The target is a C1q domain-containing protein from Unionidae.

Target sequence: MAKTTFSTIQTIPGILRRKVKGISTKQIGFCVTNANGKITINLNEIVHFDTILHNEGNGFNKQTGMFTCPVPGIYFFVLSVLTSRGSSIGVSIIVDGEIKARSYADGSIAYDQGSISTMVRCEAGHNVWTSVYFGSSIYGDYYSSFSGFLLWGDGSS

Starting minibinder sequence: MSRPLTRLERVAARMMRRAGLDPDGSAEDRAAIREMFSRGLDMVMPGSKAAREFRAFLRRLRS

A model of the two together, with the target as the first chain:
Amino acid sequence: MAKTTFSTIQTIPGILRRKVKGISTKQIGFCVTNANGKITINLNEIVHFDTILHNEGNGFNKQTGMFTCPVPGIYFFVLSVLTSRGSSIGVSIIVDGEIKARSYADGSIAYDQGSISTMVRCEAGHNVWTSVYFGSSIYGDYYSSFSGFLLWGDGSS
Amino acid sequence: MSRPLTRLERVAARMMRRAGLDPDGSAEDRAAIREMFSRGLDMVMPGSKAAREFRAFLRRLRS
């Protein structure tokens, strides 16, 4: 069994930086968007994204609209949504059933772009998704997207 | 002069401090944060507000 103590729990910042630089590992992350125009989403339902731009590590499932963390670690997630004209939208980022961040965009006069991000521990097999808590539509056409990537894994490499 | 932090920058700063890395601290801390986040830049939608904020965050971490 390879020794991984160096990279897991007792790494100081300099050693962490050296480990990151010296290891050729695949990036784990995703970027999904909607190519279709206006997308109607029922209140409290998962936002489904119809187009995968990146899915390194194969954690994003387009059918469920969920990212399943392939390895345990600290992840960064970013959601950006454009409102439909004349409407507002509220969206949550949810990790393992818990709300971790919420955004609101007020397009009642015209358009608005809301974005929110969070950094959170995600265990392998836990799901991450986005859900509407206010409003009922977002504008697609590549204006709205959901991304995430692994910042630091718990010795999985 | 200095500009207000974006929402992304505020979230990142809070979370990195909880992990023991200060984005306003030593050059070593800032470099470690920059390296961790620069690997993820390709996962952020190009041309989005988030991508612009992400690049601004990475630029802020340079010393």

All structures and binding effects described here are computed predictions, not measurements.

## Step 1: G40P and K49P

Q: What do G40P and K49P together do to binding?

A: They are predicted to weaken it sharply. Binder Gly40 in helix 2 grazes target Gln27 and Phe149, while binder Lys49 in helix 3 grazes target Gln113 and Ser115. The variant cannot be placed reliably. Proline lacks the backbone NH that helices rely on, so either mutation could distort the fold. The starting design remains the incumbent, the best design so far.

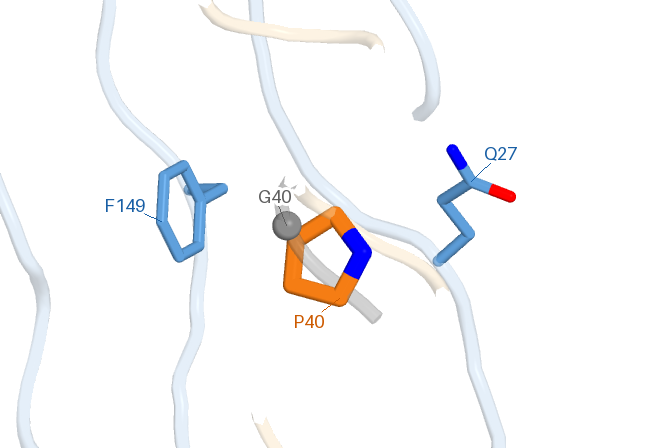
G40P with target Gln27 and Phe149; close-ups show the old side chain in gray, the new one in orange and target residues in blue. These views use one predicted model apiece and draw its polar contacts as dashes; the text follows the consensus of the predictions, so the two can differ.

## Step 2: V11Y and M43Y

Q: Do V11Y and M43Y affect how the binder binds the target?

A: They seem to: predicted binding improves, and both enter the incumbent. In binder helix 1, Val11 rests on target Thr118; tyrosine also reaches target Phe76, Ser117 and Met119, hydrogen bonding to the Met119 backbone. In helix 2, binder Tyr43 keeps methionine's packing against target Gly29, Phe30, His54 and Phe149, and adds Ile28 and Glu56.

Binder Met36 loses target Leu151, and binder Arg39 loses its backbone hydrogen bond to target Gln27. The broader aromatic surfaces probably outweigh these losses, though neither mutation can be credited alone.

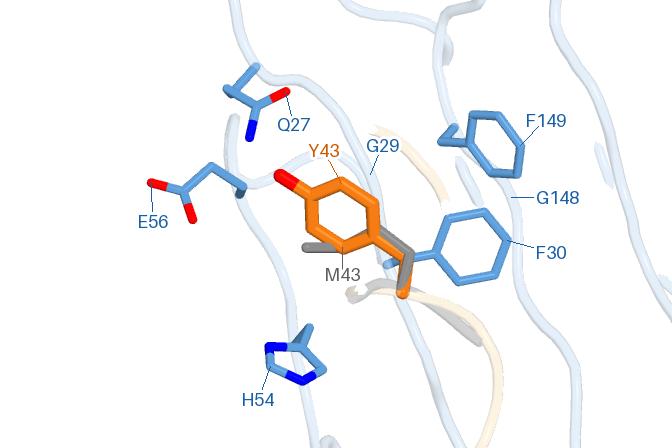
M43Y with target Gly29, Phe30, His54, Glu56 and Phe149.

## Step 3: F57Y

Q: Does the F57Y variant retain less affinity than the incumbent?

A: Yes, it is predicted to retain less. Neither ring at this helix 3 position keeps a lasting hold on the target. Binder Arg39 gains packing against target Gln27, which does not explain the decline.

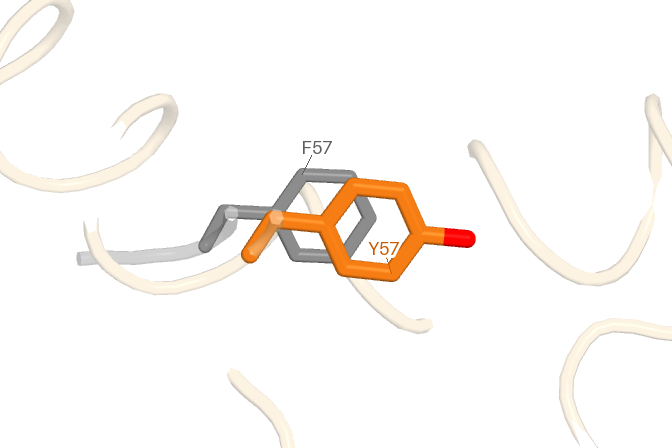
F57Y, with no target residue near enough to draw.

## Step 4: E53M

Q: Would the E53M variant bind more weakly than the incumbent, or more strongly?

A: Much more weakly, by prediction. Neither residue at this helix 3 position steadily touches the target, yet the binder shifts and its Tyr43 loses target Ile28. Removing the charge may disturb the binder's positioning indirectly.

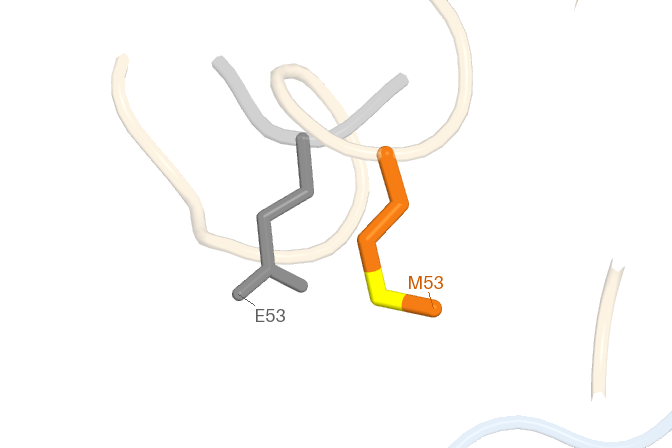
E53M, with no target residue in drawing range.

## Step 5: F37N

Q: Is the F37N variant likely to gain or lose affinity?

A: It is expected to lose a great deal. Binder Phe37 in helix 2 lies against target Phe76 and Leu151, and with asparagine no dependable bound arrangement emerges. A small polar amide is probably a poor substitute for a ring on this hydrophobic patch.

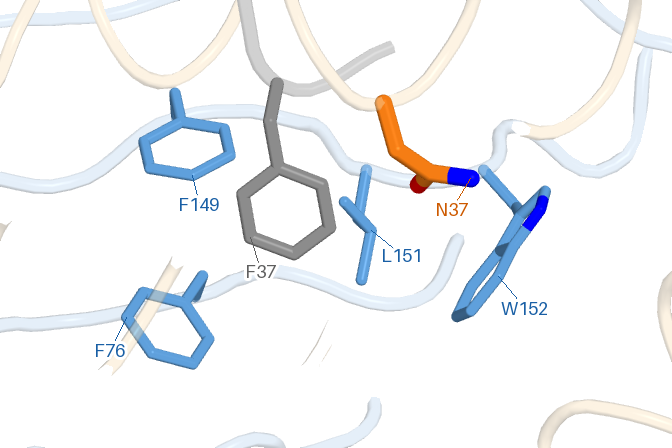
F37N with target Phe76, Phe149, Leu151 and Trp152.

## Step 6: M16V

Q: What does M16V do to binding?

A: It weakens predicted binding. Binder Met16 extends from helix 1 to target Met119 and Trp152, whereas valine holds no lasting contact. The short, branched side chain apparently cannot span the gap to these nonpolar partners.

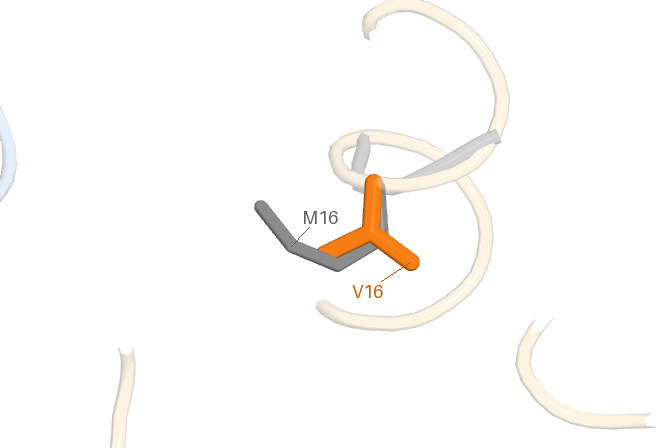
M16V, with the old binder overlaid on the new pose and no target residue near enough to draw.

## Step 7: Y11N

Q: Does Y11N affect how the binder binds the target?

A: It seems to: modelled binding weakens. Binder Tyr11 covers target Phe76 and Ser117 through Met119, while asparagine only brushes Met119 and makes no hydrogen bond to its backbone. Binder Tyr43 also loses target Ile28. Hydrogen bonding ability seems of little use here without the ring's reach.

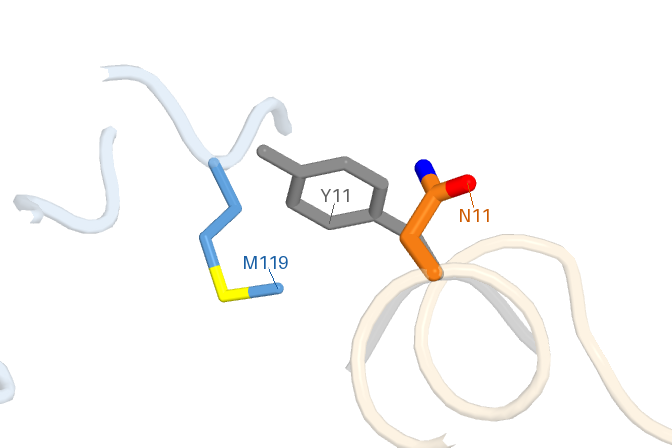
Y11N with target Met119, the old binder overlaid on the new pose.

## Step 8: A12R

Q: Does the A12R variant retain less affinity than the incumbent?

A: Yes, its computed affinity is lower. Binder Ala12 in helix 1 lightly touches target Phe76; arginine finds no stable partner, and the binder moves. Binder Glu53 gains a hydrogen bond to target Ser115, but binder Tyr11, Met16 and Tyr43 lose target Thr118, Met119 and Ile28, respectively. A long, charged residue may not fit beside this nonpolar surface.

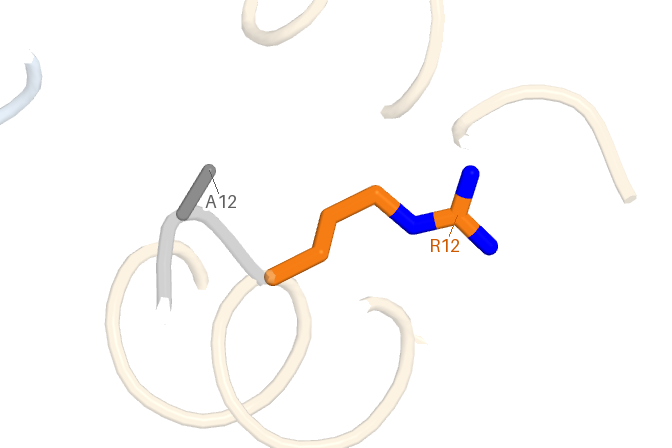
A12R, with the old binder overlaid on the new pose and no target residue in drawing range.

## Step 9: M15V

Q: Would the M15V variant bind more weakly than the incumbent, or more strongly?

A: More weakly, according to the prediction. Binder Met15 in helix 1 leans on target Met119. Valine keeps that partner and adds target Phe6, while binder Met45 loses target Cys31. This trade does not clearly explain the result.

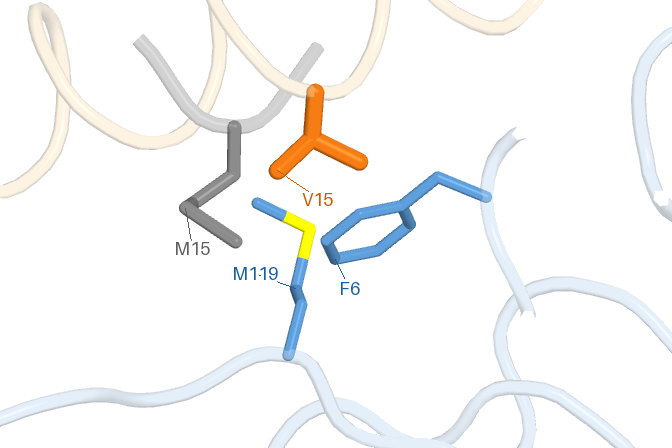
M15V with target Phe6 and Met119.

## Step 10: D42S

Q: Is the D42S variant likely to gain or lose affinity?

A: It is predicted to gain affinity and becomes the incumbent. Either residue in binder helix 2 hydrogen bonds through its backbone to target His54, and binder Met36 now regains target Leu151. A smaller, uncharged side chain may let the helix settle more comfortably.

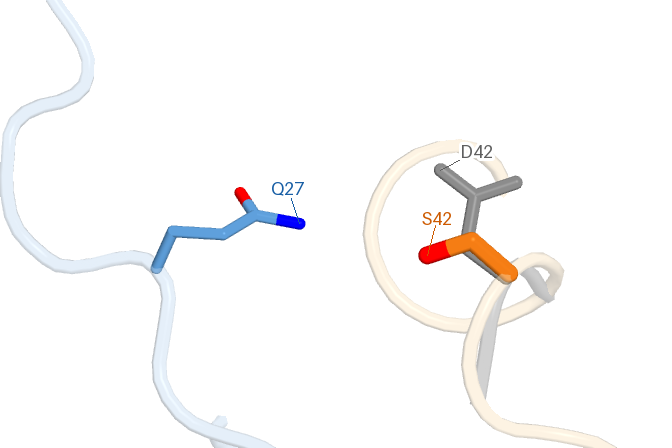
D42S with target Gln27.

## Step 11: Y43Q

Q: What does Y43Q do to binding?

A: It greatly weakens modelled binding. Binder Gln43 still meets target Gly29, His54 and Phe149, and adds a hydrogen bond to the target Phe30 backbone. However, tyrosine's packing against target Ile28, Phe30 and Glu56 disappears. The new bond apparently cannot replace the ring's broad surface.

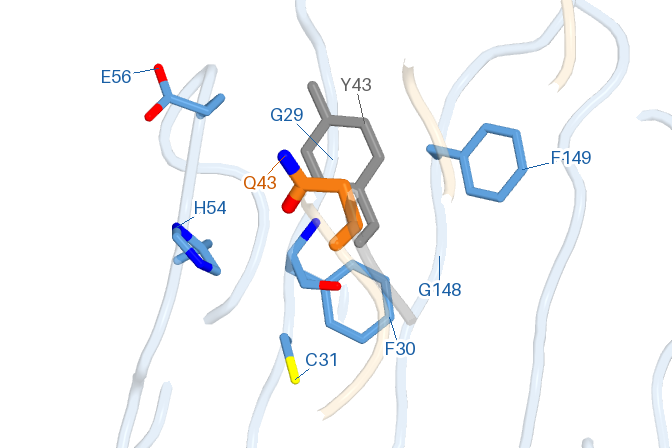
Y43Q with target Gly29, Phe30, His54, Glu56 and Phe149.

## Step 12: Y43E

Q: Does Y43E affect how the binder binds the target?

A: It seems to: predicted binding falls steeply. Binder Glu43 hydrogen bonds to target Gln27 and the Phe30 backbone but gives up packing against target Ile28, His54 and Glu56. Negative charge near Glu56 may hurt, although neutral glutamine also fares badly, suggesting that lost packing is the shared problem.

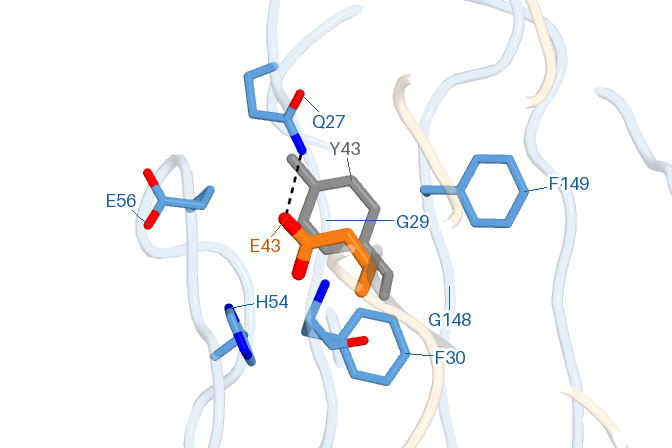
Y43E with target Gln27, Phe30, His54, Glu56 and Phe149.

## Step 13: Y43E and V44A

Q: Does the variant with Y43E and V44A retain less affinity than the incumbent?

A: Yes, it is expected to retain far less. The binder gives up the Tyr43 ring and shortens loop residue Val44, which skims target Cys31, Ser147 and Phe149. No trustworthy placement results. Y43E is already very costly alone, so the share due to V44A is unclear.

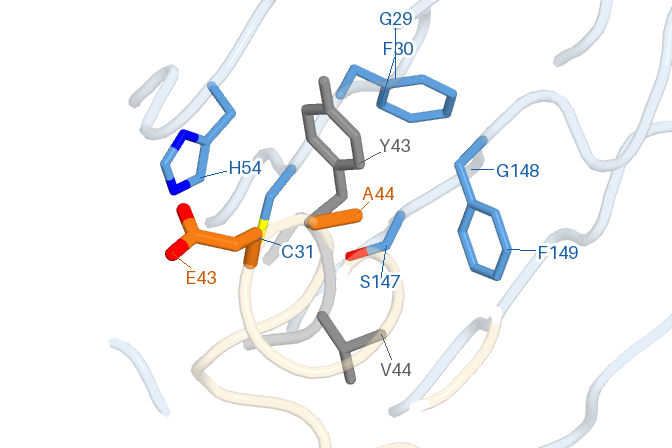
Y43E and V44A overlaid on the earlier design's pose, with target Phe30, Cys31, His54, Ser147 and Phe149.

## Step 14: M15E and E28G

Q: Would the variant with M15E and E28G bind more weakly than the incumbent, or more strongly?

A: Far more weakly, by prediction. Binder residue 15 trades target Met119 for Ile74 and Trp152, while binder residue 28 in helix 2 brushes target Lys19 instead of Leu16. The binder shifts, and its Leu8 and Ala12 gain packing, but its Tyr11 loses target Phe76, Thr118 and the hydrogen bond to Met119. Charge on a hydrophobic patch or a helix loosened by glycine could be responsible; this step cannot separate them.

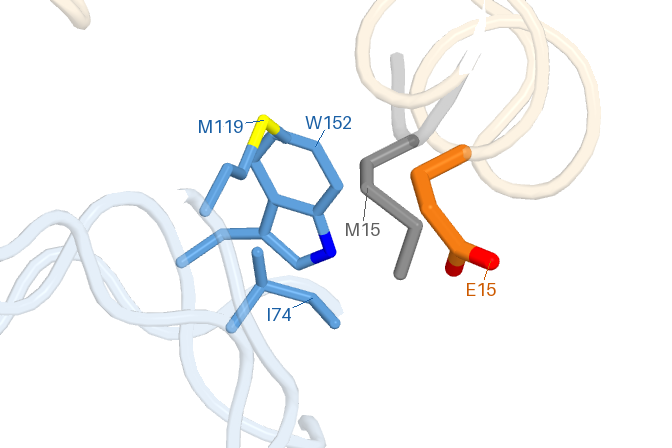
M15E with target Ile74, Met119 and Trp152, the old binder overlaid on the new pose.

## Step 15: A32E

Q: Is the A32E variant likely to gain or lose affinity?

A: It is predicted to gain affinity, and the mutation joins the incumbent. Binder Ala32 in helix 2 has no regular target partner, whereas glutamate forms a salt bridge with target Arg17. Binder Met15 also picks up target Ile12. Pairing opposite charges plausibly helps hold this target loop against the binder.

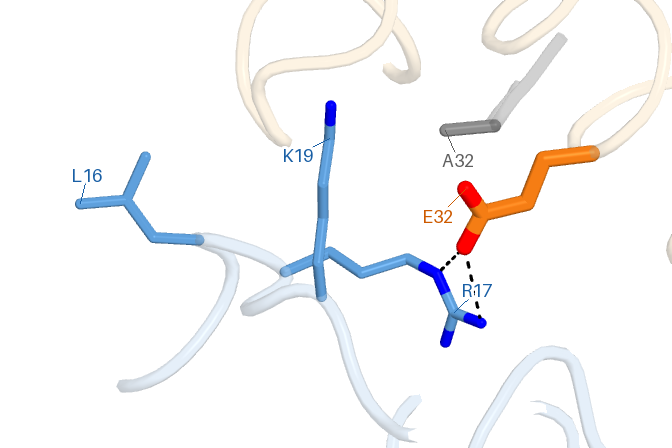
A32E with target Leu16, Arg17 and Lys19.

## Step 16: Y11W

Q: What does Y11W do to binding?

A: It severely weakens computed binding. Binder Trp11 keeps only the packing against target Met119, losing Phe76, Ser117, Thr118 and the hydrogen bond. Elsewhere, binder Leu8 and Ala50 gain contacts while binder Met15 and Phe54 lose some. Tryptophan is bulkier and lacks the hydroxyl, so aromatic character alone appears insufficient.

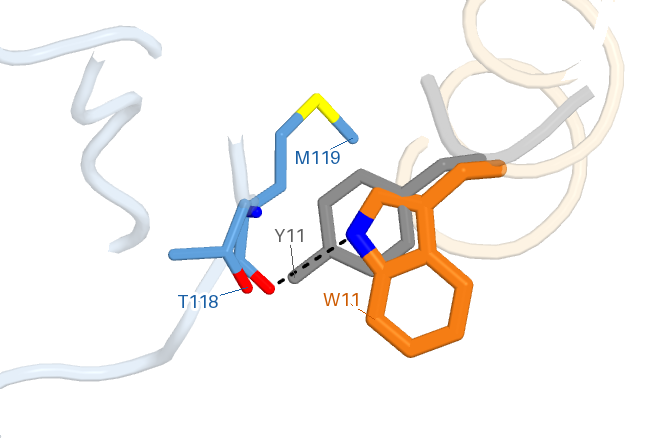
Y11W with target Thr118 and Met119, the old binder overlaid on the new pose.

## Step 17: F57Y

Q: Does F57Y affect binding now that the incumbent includes D42S and A32E?

A: It seems to: predicted binding weakens again. Binder residue 57 still has no consistent target contact with either ring, and binder Met15 loses target Ile12. The added hydroxyl might disturb the binder's own packing, but the contacts leave the cause open.

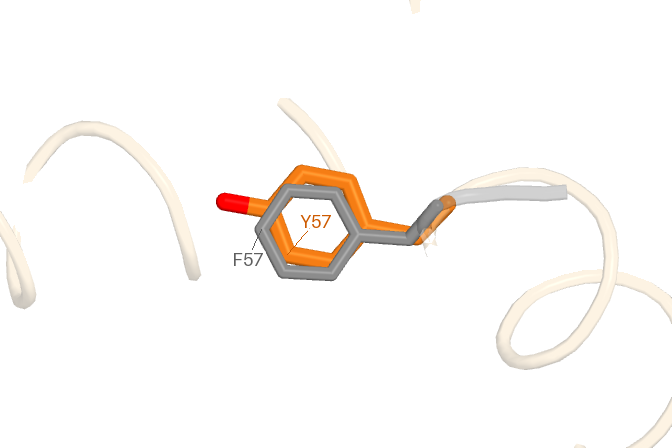
F57Y, with no target residue close enough to show.

## Step 18: R39M

Q: Does the R39M variant retain less affinity than the incumbent?

A: Yes, its modelled affinity is far lower. Binder Arg39 in helix 2 lightly touches target Thr25, Lys26, Gln27, Leu150 and Leu151. Methionine settles against Gln27 alone, and binder Met15 loses target Ile12. Arginine's length and charged tip may suit this partly polar region better than its faint contacts suggest.

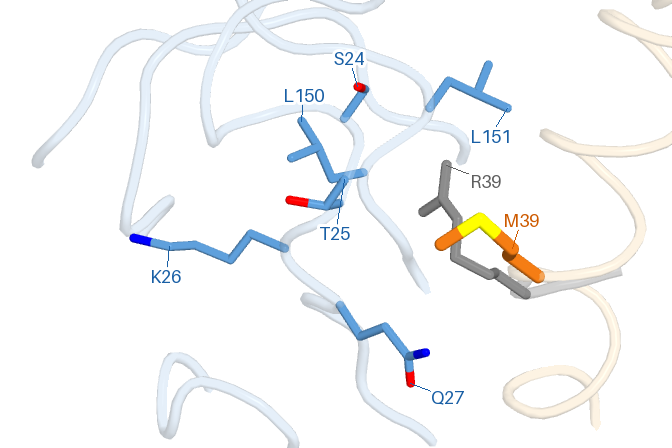
R39M with target Thr25, Lys26, Gln27, Leu150 and Leu151.

## Step 19: E53M and F57Y

Q: Would the variant with E53M and F57Y bind more weakly than the incumbent, or more strongly?

A: Much weaker binding is predicted. Neither helix 3 position steadily engages the target before or after. Binder Leu8 gains target Phe76, but binder Tyr11, Met36 and Met45 lose target Phe76, Leu151 and Cys31, respectively. Each mutation is also unfavorable alone in earlier steps, probably through indirect effects.

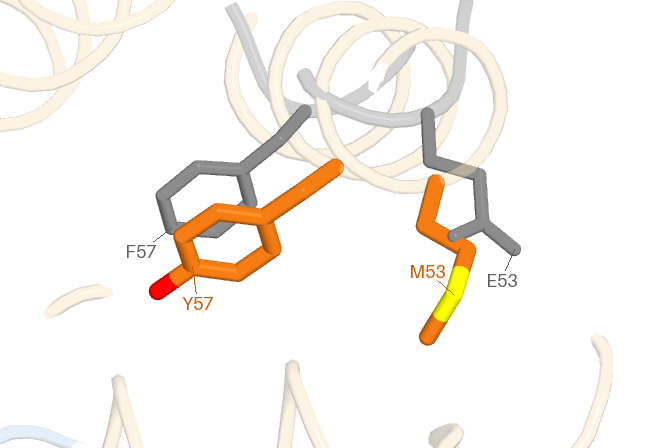
E53M and F57Y, with no target residue close enough to show.

## What the target wants from a binder

The best design overall comes from step 15 and carries V11Y, A32E, D42S and M43Y. It is predicted to bind far better than the starting design, and its interface is modelled with confidence.

Final sequence: MSRPLTRLERYAARMMRRAGLDPDGSAEDRAEIREMFSRGLSYVMPGSKAAREFRAFLRRLRS

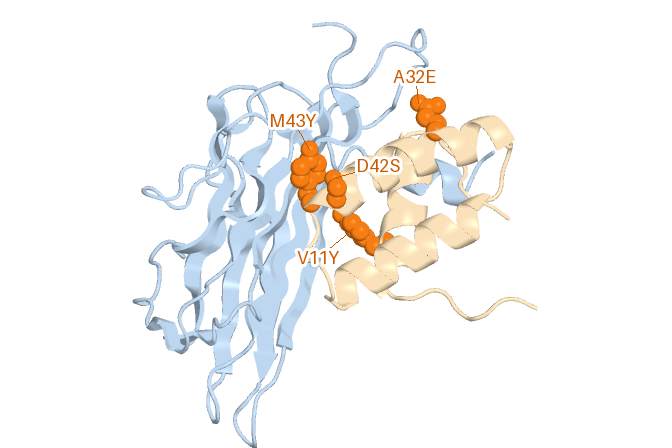
The whole final complex, with the target pale blue, the binder pale orange and side chains that differ from the start as orange spheres.

The predictions favor tyrosine at binder positions 11 and 43, each lying against target strands. Tyr11 covers target Phe76 and Ser117 through Met119, hydrogen bonding to the Met119 backbone. Tyr43 covers target Ile28 through Phe30, His54, Glu56 and Phe149, with hydrogen bonds to Gln27 and, through its own backbone, Ser147.

Around them, the predictions favor long or aromatic hydrophobic side chains: binder Met15 and Met16 on target Met119, and binder Phe37 on target Phe76 and Leu151. Binder Met36, Met45 and Phe54 add packing, though no mutation tests them. Among polar residues, the favored choices are binder Glu32 opposite target Arg17, a small neutral serine at binder position 42, and the binder's original Arg39.

The predictions argue against asparagine or tryptophan at binder position 11, glutamine or glutamate at 43, valine at 15 or 16, asparagine at 37, arginine at 12, methionine at 39, and paired prolines at 40 and 49. They also favor keeping binder Glu53 and Phe57, even though neither has a steady target partner in the final design.